Scientist: The target is a C-type cytochrome from a Xanthomonadales bacterium, possibly a single domain of it: MGQHRYMLLSAFIVVTLAACAKEEPAAPDQTAGNTVAAPEDGAGVRTLAQRMARGGKLYAAHCAACHQASGQGLAGAFPPLAGSDYLEAGPAAVTDVILNGLKGPITVNGMVYNSVMPNMSYLGDGDVADVVTFVMNSWGNPGGEVSAGEVSAARSKAVP

The starting design is a 72-residue minibinder: DKEKEQEKKYFKDFLELFKKFLKEFKEAIEEGDEEKIEIKYRMYKPFIEEIKYKGEQNPELWELYLEEMKKL

Predicted complex (target, then binder):
């Protein structure tokens, strides 16, 4: 009997029940409405180091299973982020990929990846901003930052 | 020829990563860590979509997936 397979099906059921835990009214600690809605990226409120630390935790939780902790990806499936020539397009392009997903062939460091990256638009604007900033400033990548406001604007243009 | 063999090698590596992910997902469920379970569930979707996409494009990869899952 495939108990392992049945446990995966049970994992679906358990996760569905955990999603029903949103029964708590969408806790006002979705930061945008609950704390004073002060400008999240207002004039030096957070340093780059603070954004990197927050983005790194988000990366570990949401991205590293595919792109790996060192950003090296997996040949043939998940393109590298570390030293990626794809990131030379800048943080805005990376933001678009995270918000909209990526499908069909791309070339990264000379290797073709024809895999699907589903959109991650479930991440809030500040979270996306910090993850993108972390990725752009990690592993010797070219640098750059994106604000939550820039992510919000990019989200408004989701259909090219 | 080389292209087909390289594609199978890459997909085998992908399946090993998927099996590692499944082990971690199972551990999160056994621990009852609801936050970790939710995150693992979201990461599960990309793996499944990749398997479906590759399997639809190349039936040999779908057979390889089924064969590897029987070992679990």
């Amino acid at each position: 009997m495939g108990q392992h397979r049945y446990m995966l099906l049970s994992a679906f059921i358990v996760v569905t029940l955990a999603a029903c835990a949103k029964e708590e009214p969408a806790a006002p600690d979705q930061t945008a409405g609950n704390t004073v809605a002060a400008p999240e990226d207002g004039a030096g409120v957070r340093t780059l180091a603070q954004r990197m630390a927050r983005g790194g935790k988000l990366y570990a939780a949401h991205c590293a299973a595919c792109h790996q902790a060192s950003g090296q990806g997996l040949a043939g499936a998940f393109p590298p982020l570390a030293g990626s020539d794809y990131l030379e397009a800048g943080p805005a392009a990376v933001t678009d990929v995270i918000l909209n997903g990526l499908k069909g062939p791309i070339t990264v460091n000379g290797m073709v990846y024809n895999s699907v990256m589903p959109n991650m638009s479930y991440l809030g604007d500040g979270d996306v901003a910090d993850v993108v900033t972390f990725v752009m400033n990690s592993w010797g990548n070219p640098g750059g930052e994106v604000s939550a406001g820039e992510v919000s604007a990019a989200r408004s243009k989701a259909v090219p | 020829d080389k292209e087909k063999e390289q594609e199978k090698k890459y997909f085998k590596d992908f399946l090993e990563l998927f099996k590692k992910f499944l082990k971690e997902f199972k551990e999160a469920i056994e621990e009852g860590d609801e936050e970790k379970i939710e995150i693992k569930y979201r990461m599960y979707k990309p793996f499944i979509e990749e398997i479906k996409y590759k399997g639809e494009q190349n039936p040999e990869l779908w057979e390889l997936y089924l064969e590897e899952m029987k070992k679990l």

Every structure and binding outcome here is a computed prediction, not a measurement.

Imagine a candidate that differs from the starting design only by K54V. How would its affinity compare?

Colleague: It is predicted to be lower. Position 54 is in the binder's second helix, where valine replaces a long, charged side chain with a short, branched one. Neither version settles into a reliable pose, so contacts cannot explain the drop. The starting design remains the baseline.

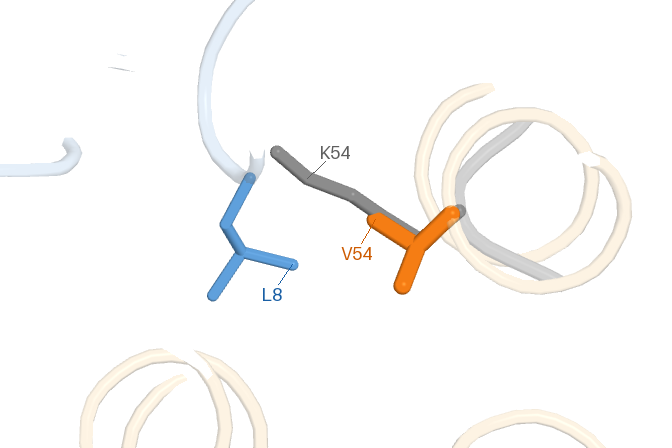
K54V near target L8, with the old binder laid onto the new pose; in close-ups, the old side chain is gray, the new one orange and target residues blue. The close-ups each come from a single predicted structure, whose polar contacts are dashed; the text follows the consensus of the predictions, so the two can differ.

Scientist: Does E50V, in the same helix, cost us anything in binding?

Colleague: No, it gains predicted binding. With glutamate there is no dependable pose, whereas with valine the binder docks and V50 rests against the target's F78 and V116. Those greasy side chains probably welcome a small hydrophobic partner more than a charge that is costly to bury. E50V enters the baseline.

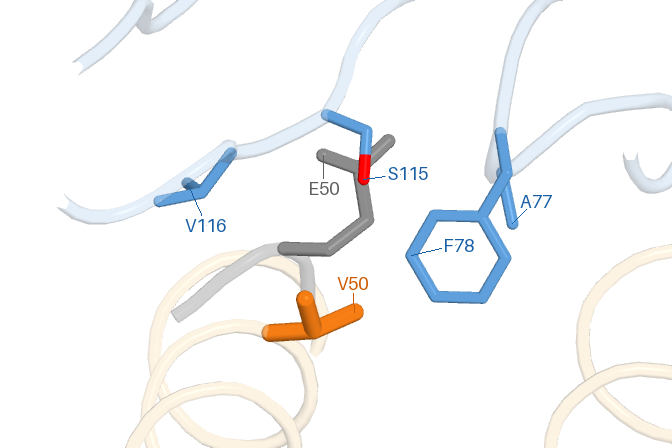
E50V with target residues A77, F78, S115 and V116.

Scientist: Is binding worse or better with K52G?

Colleague: Neither; it is predicted to be about the same. The pose moves, but this second-helix position makes no consistent contact with the target as lysine or glycine, which may be why losing the side chain matters little. The baseline keeps K52.

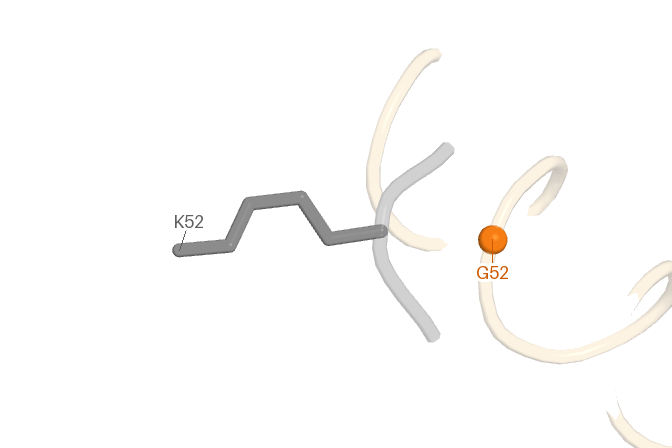
K52G, with no target residue close enough to be drawn.

Scientist: Does a candidate with Y10V and K54L retain less affinity than the baseline?

Colleague: Yes, it is predicted to retain less. In the first helix, Y10 lies against the target's A75 and G76, while valine meets G76 and A77. K54 hydrogen-bonds to the backbone of target N114 and leans on S115; leucine cannot donate that bond and only grazes both. The pose shifts, and the binder's L17 and Y53 lose touch with target F78 and N114, respectively. The missing hydrogen bond is a plausible cause, but either substitution could be responsible, and neither is kept.

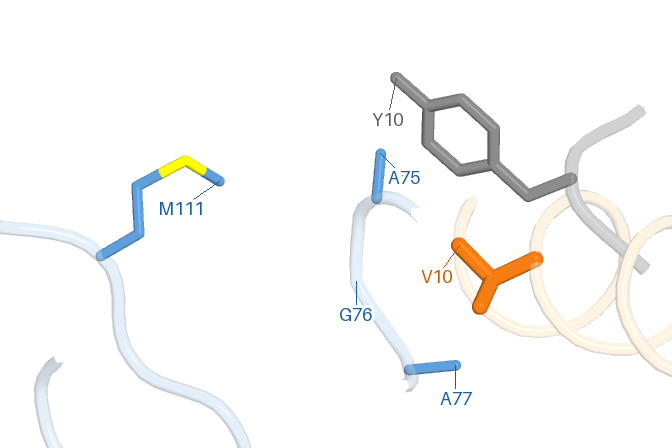
Y10V with target residues A75, G76, A77 and M111.

Scientist: Suppose the only difference from the baseline is E49N. How does affinity compare?

Colleague: The prediction is lower affinity. E49, in the second helix, sits against the target's P118, and with asparagine the binder no longer finds a reliable pose. Glutamate's longer chain may supply packing against the proline ring, though its charge could also matter. E49 stays.

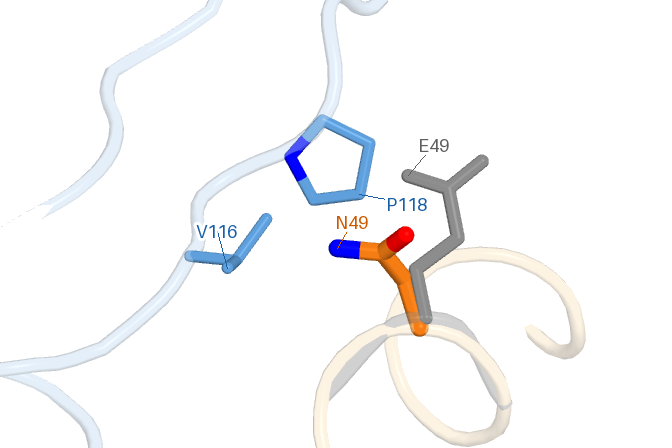
E49N with target V116 and P118, the variant laid onto the earlier design's pose.

Scientist: Is there a binding cost to P46M?

Colleague: No, there is a large predicted gain. The binder's P46 touches target P118, while methionine reaches both P118 and M120. The pose adjusts, and the binder's F47 gains contact with target F78. Proline lacks the backbone hydrogen that a helix uses for bonding, so replacing it may let the second helix sit better; the added hydrophobic reach could help too. P46M joins the baseline.

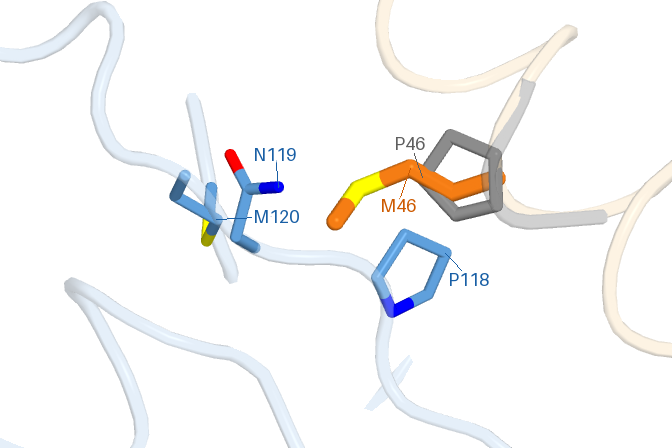
P46M with target P118, N119 and M120, the old binder laid onto the new pose.

Scientist: Do F21L and Y53L together make binding worse or better?

Colleague: Far worse, by the prediction. F21, in the first helix, only brushes target A65, and leucine makes no lasting contact. Y53, in the second, spreads across the target's K103, N114, S115 and V116 and hydrogen-bonds to N114; leucine keeps just S115 and V116. The binder's D13 gains contact with target L74, but its L17 loses target F78. I suspect the missing tyrosine, although the pair does not isolate it. Both are discarded.

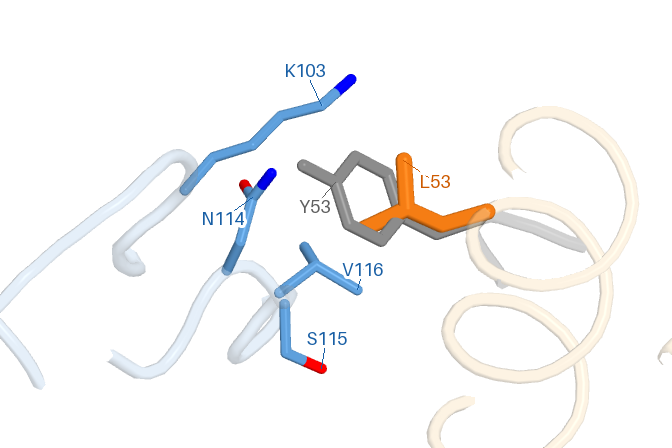
Y53L with target K103, N114, S115 and V116, the old binder laid onto the new pose.

Scientist: Does the D13F and M46F candidate hold less affinity than the baseline?

Colleague: Yes, less is predicted. Position 13, in the first helix, hardly reaches target L74 with either side chain. F46 meets target P118 and M120, just as methionine does. Meanwhile, the binder's F14 trades target A77 for L74. The added rings find no new partners, but the contacts do not clearly explain the loss. The baseline stands.

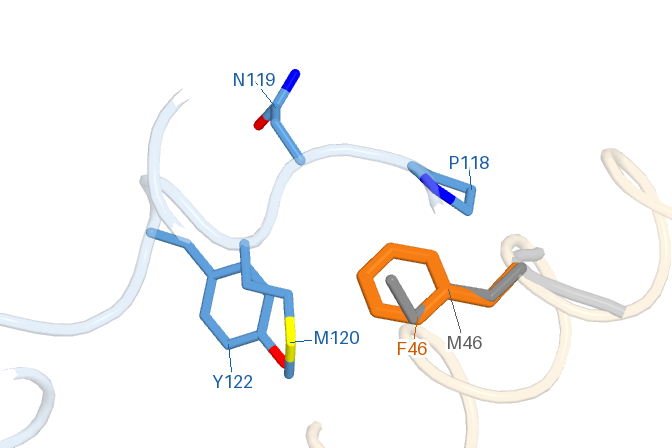
M46F with target residues P118, N119, M120 and Y122.

Scientist: Picture the baseline with R42H and M46A. Where does its affinity fall?

Colleague: The computed affinity is roughly unchanged. At binder position 42, in the second helix, histidine rests on target Y122 as arginine does. A46 keeps target P118 but gives up M120. Unless histidine compensates, this suggests that the earlier gain owes more to removing proline than to reaching M120. The baseline keeps R42 and M46.

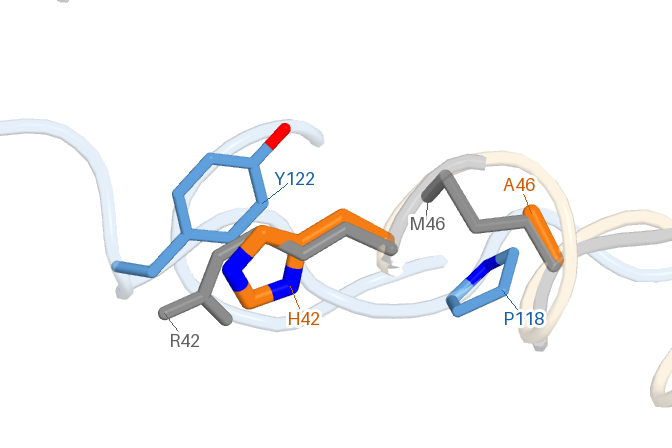
M46A and R42H with target P118 and Y122, the old binder laid onto the new pose.

Scientist: Do we give up any binding with Y10I and M46V?

Colleague: Yes, predicted binding is lost. In this baseline, Y10 covers target A75, G76 and M111, whereas isoleucine meets G76 and A77. V46 touches target P118 alone. The pose moves, and the binder's K54 loses both its hydrogen bond to the backbone of target G76 and its contact with S115. Both new side chains branch next to the backbone, which helices tend to dislike, so either might be at fault. Neither is adopted.

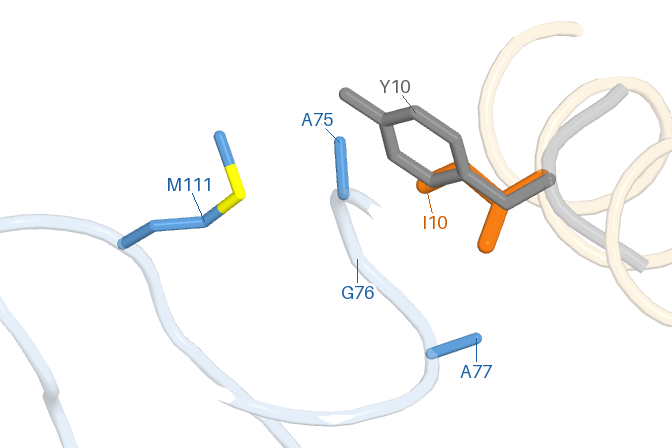
Y10I with target residues A75, G76, A77 and M111.

Scientist: Is binding worse or better with Y53A alone?

Colleague: It is predicted to be far worse. Alanine touches only target V116, giving up the tyrosine's packing on K103, N114 and S115 and its hydrogen bond to N114. The binder shifts, bringing its M43 against target A65. This isolates position 53 and, like the leucine candidate, suggests that the site wants a broad ring with a polar tip. Y53 stays.

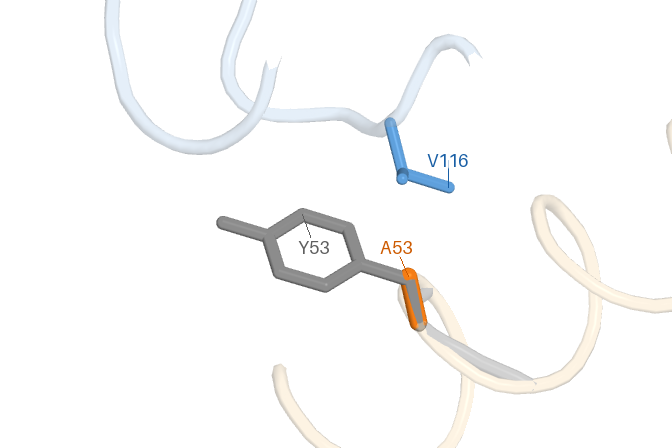
Y53A with target V116, the old binder laid onto the new pose.

Scientist: With M46L and E49D, does the binder retain less affinity?

Colleague: Yes, far less in the prediction. L46 still meets target P118 and M120, and D49 still meets P118, so the contacts do not account for it. Aspartate keeps the charge but is shorter and less comfortable in a helix. That echoes E49N, although leucine may share the blame. The baseline is unchanged.

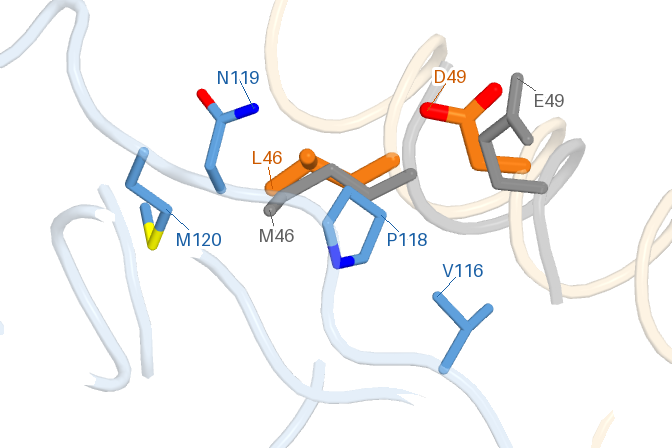
M46L and E49D with target residues V116, P118, N119 and M120.

Scientist: Imagine changing only Y10N. How would affinity compare with the baseline?

Colleague: It is predicted to be comparable. Asparagine keeps target A75 and G76 while losing M111, and the binder's F14 moves from target A77 to L74. The ring therefore looks dispensable. Valine and isoleucine both lose A75, which might matter, but each comes with another substitution. Y10 is retained.

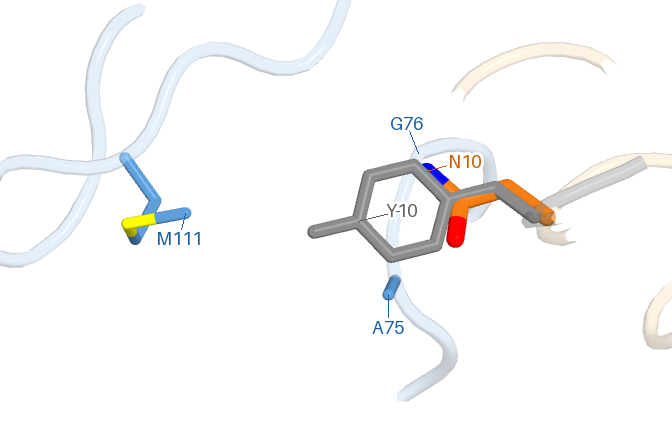
Y10N with target residues A75, G76 and M111.

Scientist: Do L17R and M46I cost us any binding?

Colleague: Yes, the modelled binding weakens. L17, in the first helix, nestles against target Q68, L74 and F78. Arginine loses F78 and merely skims A65, Q68 and L74. I46 keeps target P118 without M120. A charge probably suits the largely hydrophobic patch around binder position 17 poorly, though the two effects cannot be separated. Neither substitution is carried forward.

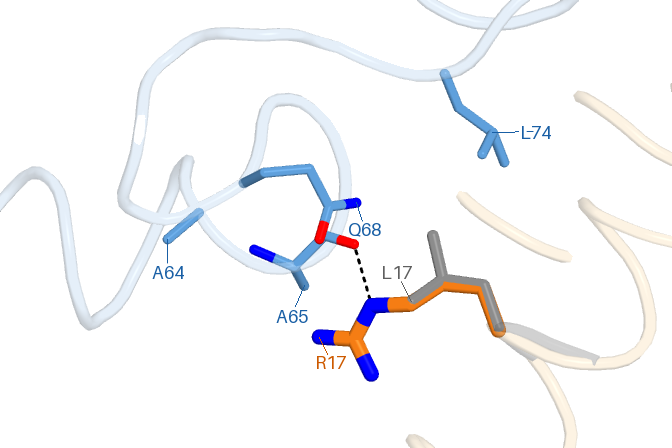
L17R with target A64, A65, Q68 and L74, the old binder laid onto the new pose.

Scientist: Is the candidate with L17M and I39D worse or better?

Colleague: Its predicted binding is worse. M17 preserves leucine's contacts with target Q68, L74 and F78. I39, in the second helix, presses on A61 and H62 of a target helix, while aspartate scarcely reaches them, and the pose shifts. Trading hydrophobic packing for a short, charged side chain seems the likelier cause, without clearing methionine. We keep L17 and I39.

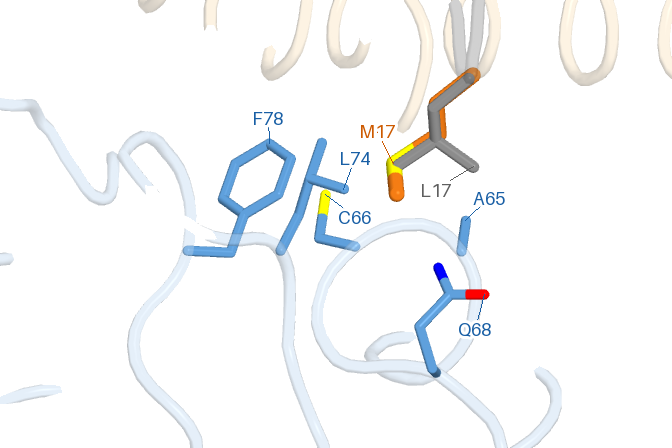
L17M with target residues A65, C66, Q68, L74 and F78.

Scientist: Does the binder hold less affinity with M43L and W62L?

Colleague: No, it is predicted to hold more. M43, in the second helix, lies against the target's H62, while leucine lightly touches A61, H62 and A65. The binder's own position 62, in its third helix, has no regular target contact as tryptophan or leucine. The contacts do not explain the gain, and neither substitution can take the credit alone. Both enter the baseline.

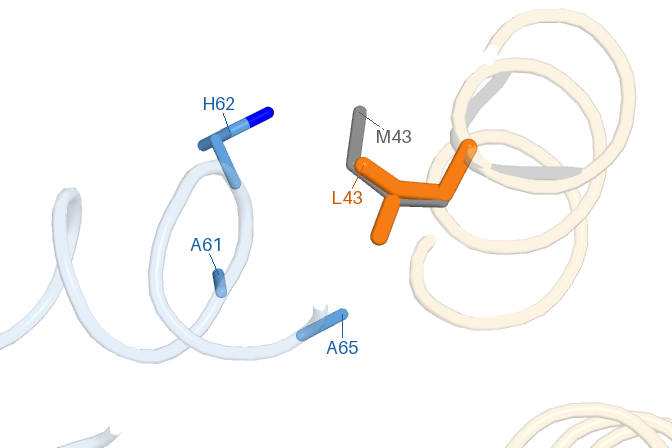
M43L with target A61, H62 and A65, the old binder laid onto the new pose.

Scientist: Consider a candidate differing from that baseline only by E34R. How does its affinity compare?

Colleague: It is expected to be about the same. Neither side chain at this second-helix position engages the target consistently, so the reversed charge presumably goes unnoticed. E34 stays.

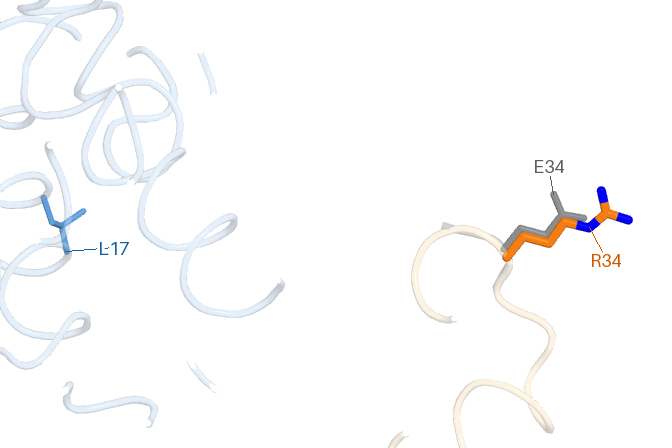
E34R with the target's L17.

Scientist: Does Y41W cost anything in binding?

Colleague: No, predicted binding holds. The pose moves, yet neither ring at this second-helix position keeps contact with the target, so the extra bulk apparently has little to act on. The baseline keeps Y41.

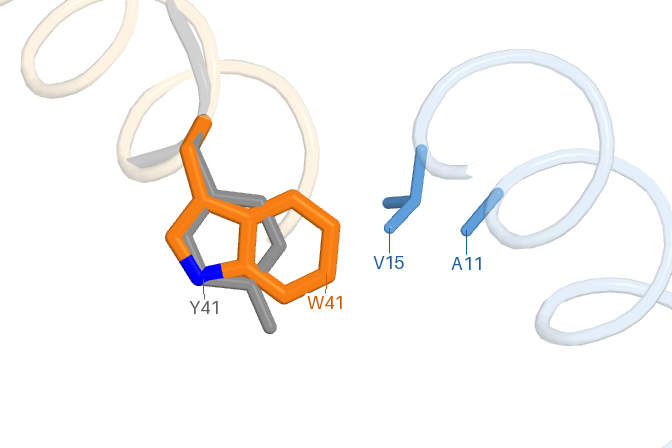
Y41W with target A11 and V15, the old binder laid onto the new pose.

Scientist: Is binding worse or better with E38T and F47V?

Colleague: Worse, as predicted. Both are in the second helix, where position 38 makes no persistent target contact either way. F47 fits against target A65, C66 and F78, whereas valine only grazes C66, and the pose shifts. Losing the ring probably leaves that hydrophobic patch underfilled, though E38T is not tested alone. Neither is kept.

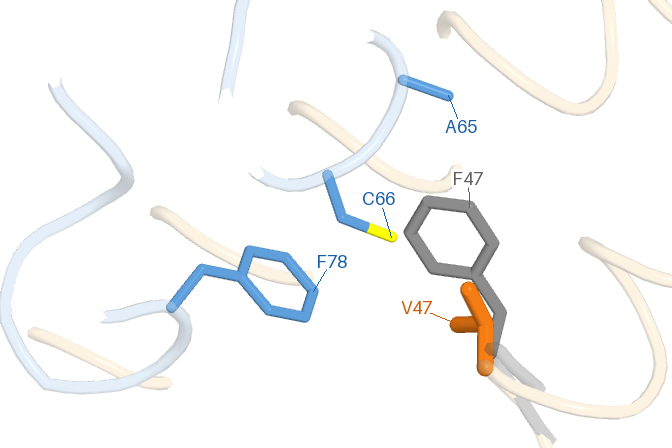
F47V with target residues A65, C66 and F78.

Scientist: Which design comes out best overall?

Colleague: The one carrying M43L, P46M, E50V and W62L. It has a confidently modelled interface and is predicted to bind far better than the start. Its sequence is: DKEKEQEKKYFKDFLELFKKFLKEFKEAIEEGDEEKIEIKYRLYKMFIEVIKYKGEQNPELLELYLEEMKKL

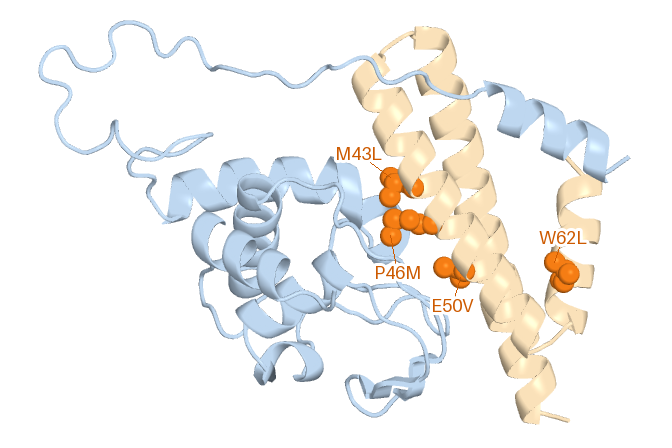
The whole final complex, with the target pale blue, the binder pale orange and side chains that differ from the start as orange spheres.

Scientist: What does this target want from a binder?

Colleague: The predictions favor a largely hydrophobic face built from the first two helices. The clearest preferences are tyrosine at binder position 53, spanning target K103 and N114 through V116; a small hydrophobic residue such as valine at 50, against target V116; and glutamate at 49, beside target P118. At binder position 46, methionine is favored over proline, and alanine may suffice. Other residues there appear only in paired candidates with lower predicted affinity.

With less certainty, the predictions favor F47 and L17 around target F78, I39 against target A61 and H62, and K54 for hydrogen bonds to the backbone of target G76 and N114. The binder's F14 also meets target A77 and F78, but is never varied. L43 and L62 are supported only as a pair.

Binder positions 10 and 42 touch the target but seem to allow some change, while 34, 41 and 52 tolerate the substitutions tried. The predictions argue against proline at 46, shortening the side chains at 47, 49, 53 or 54, and placing a charge at 17, 39 or 50.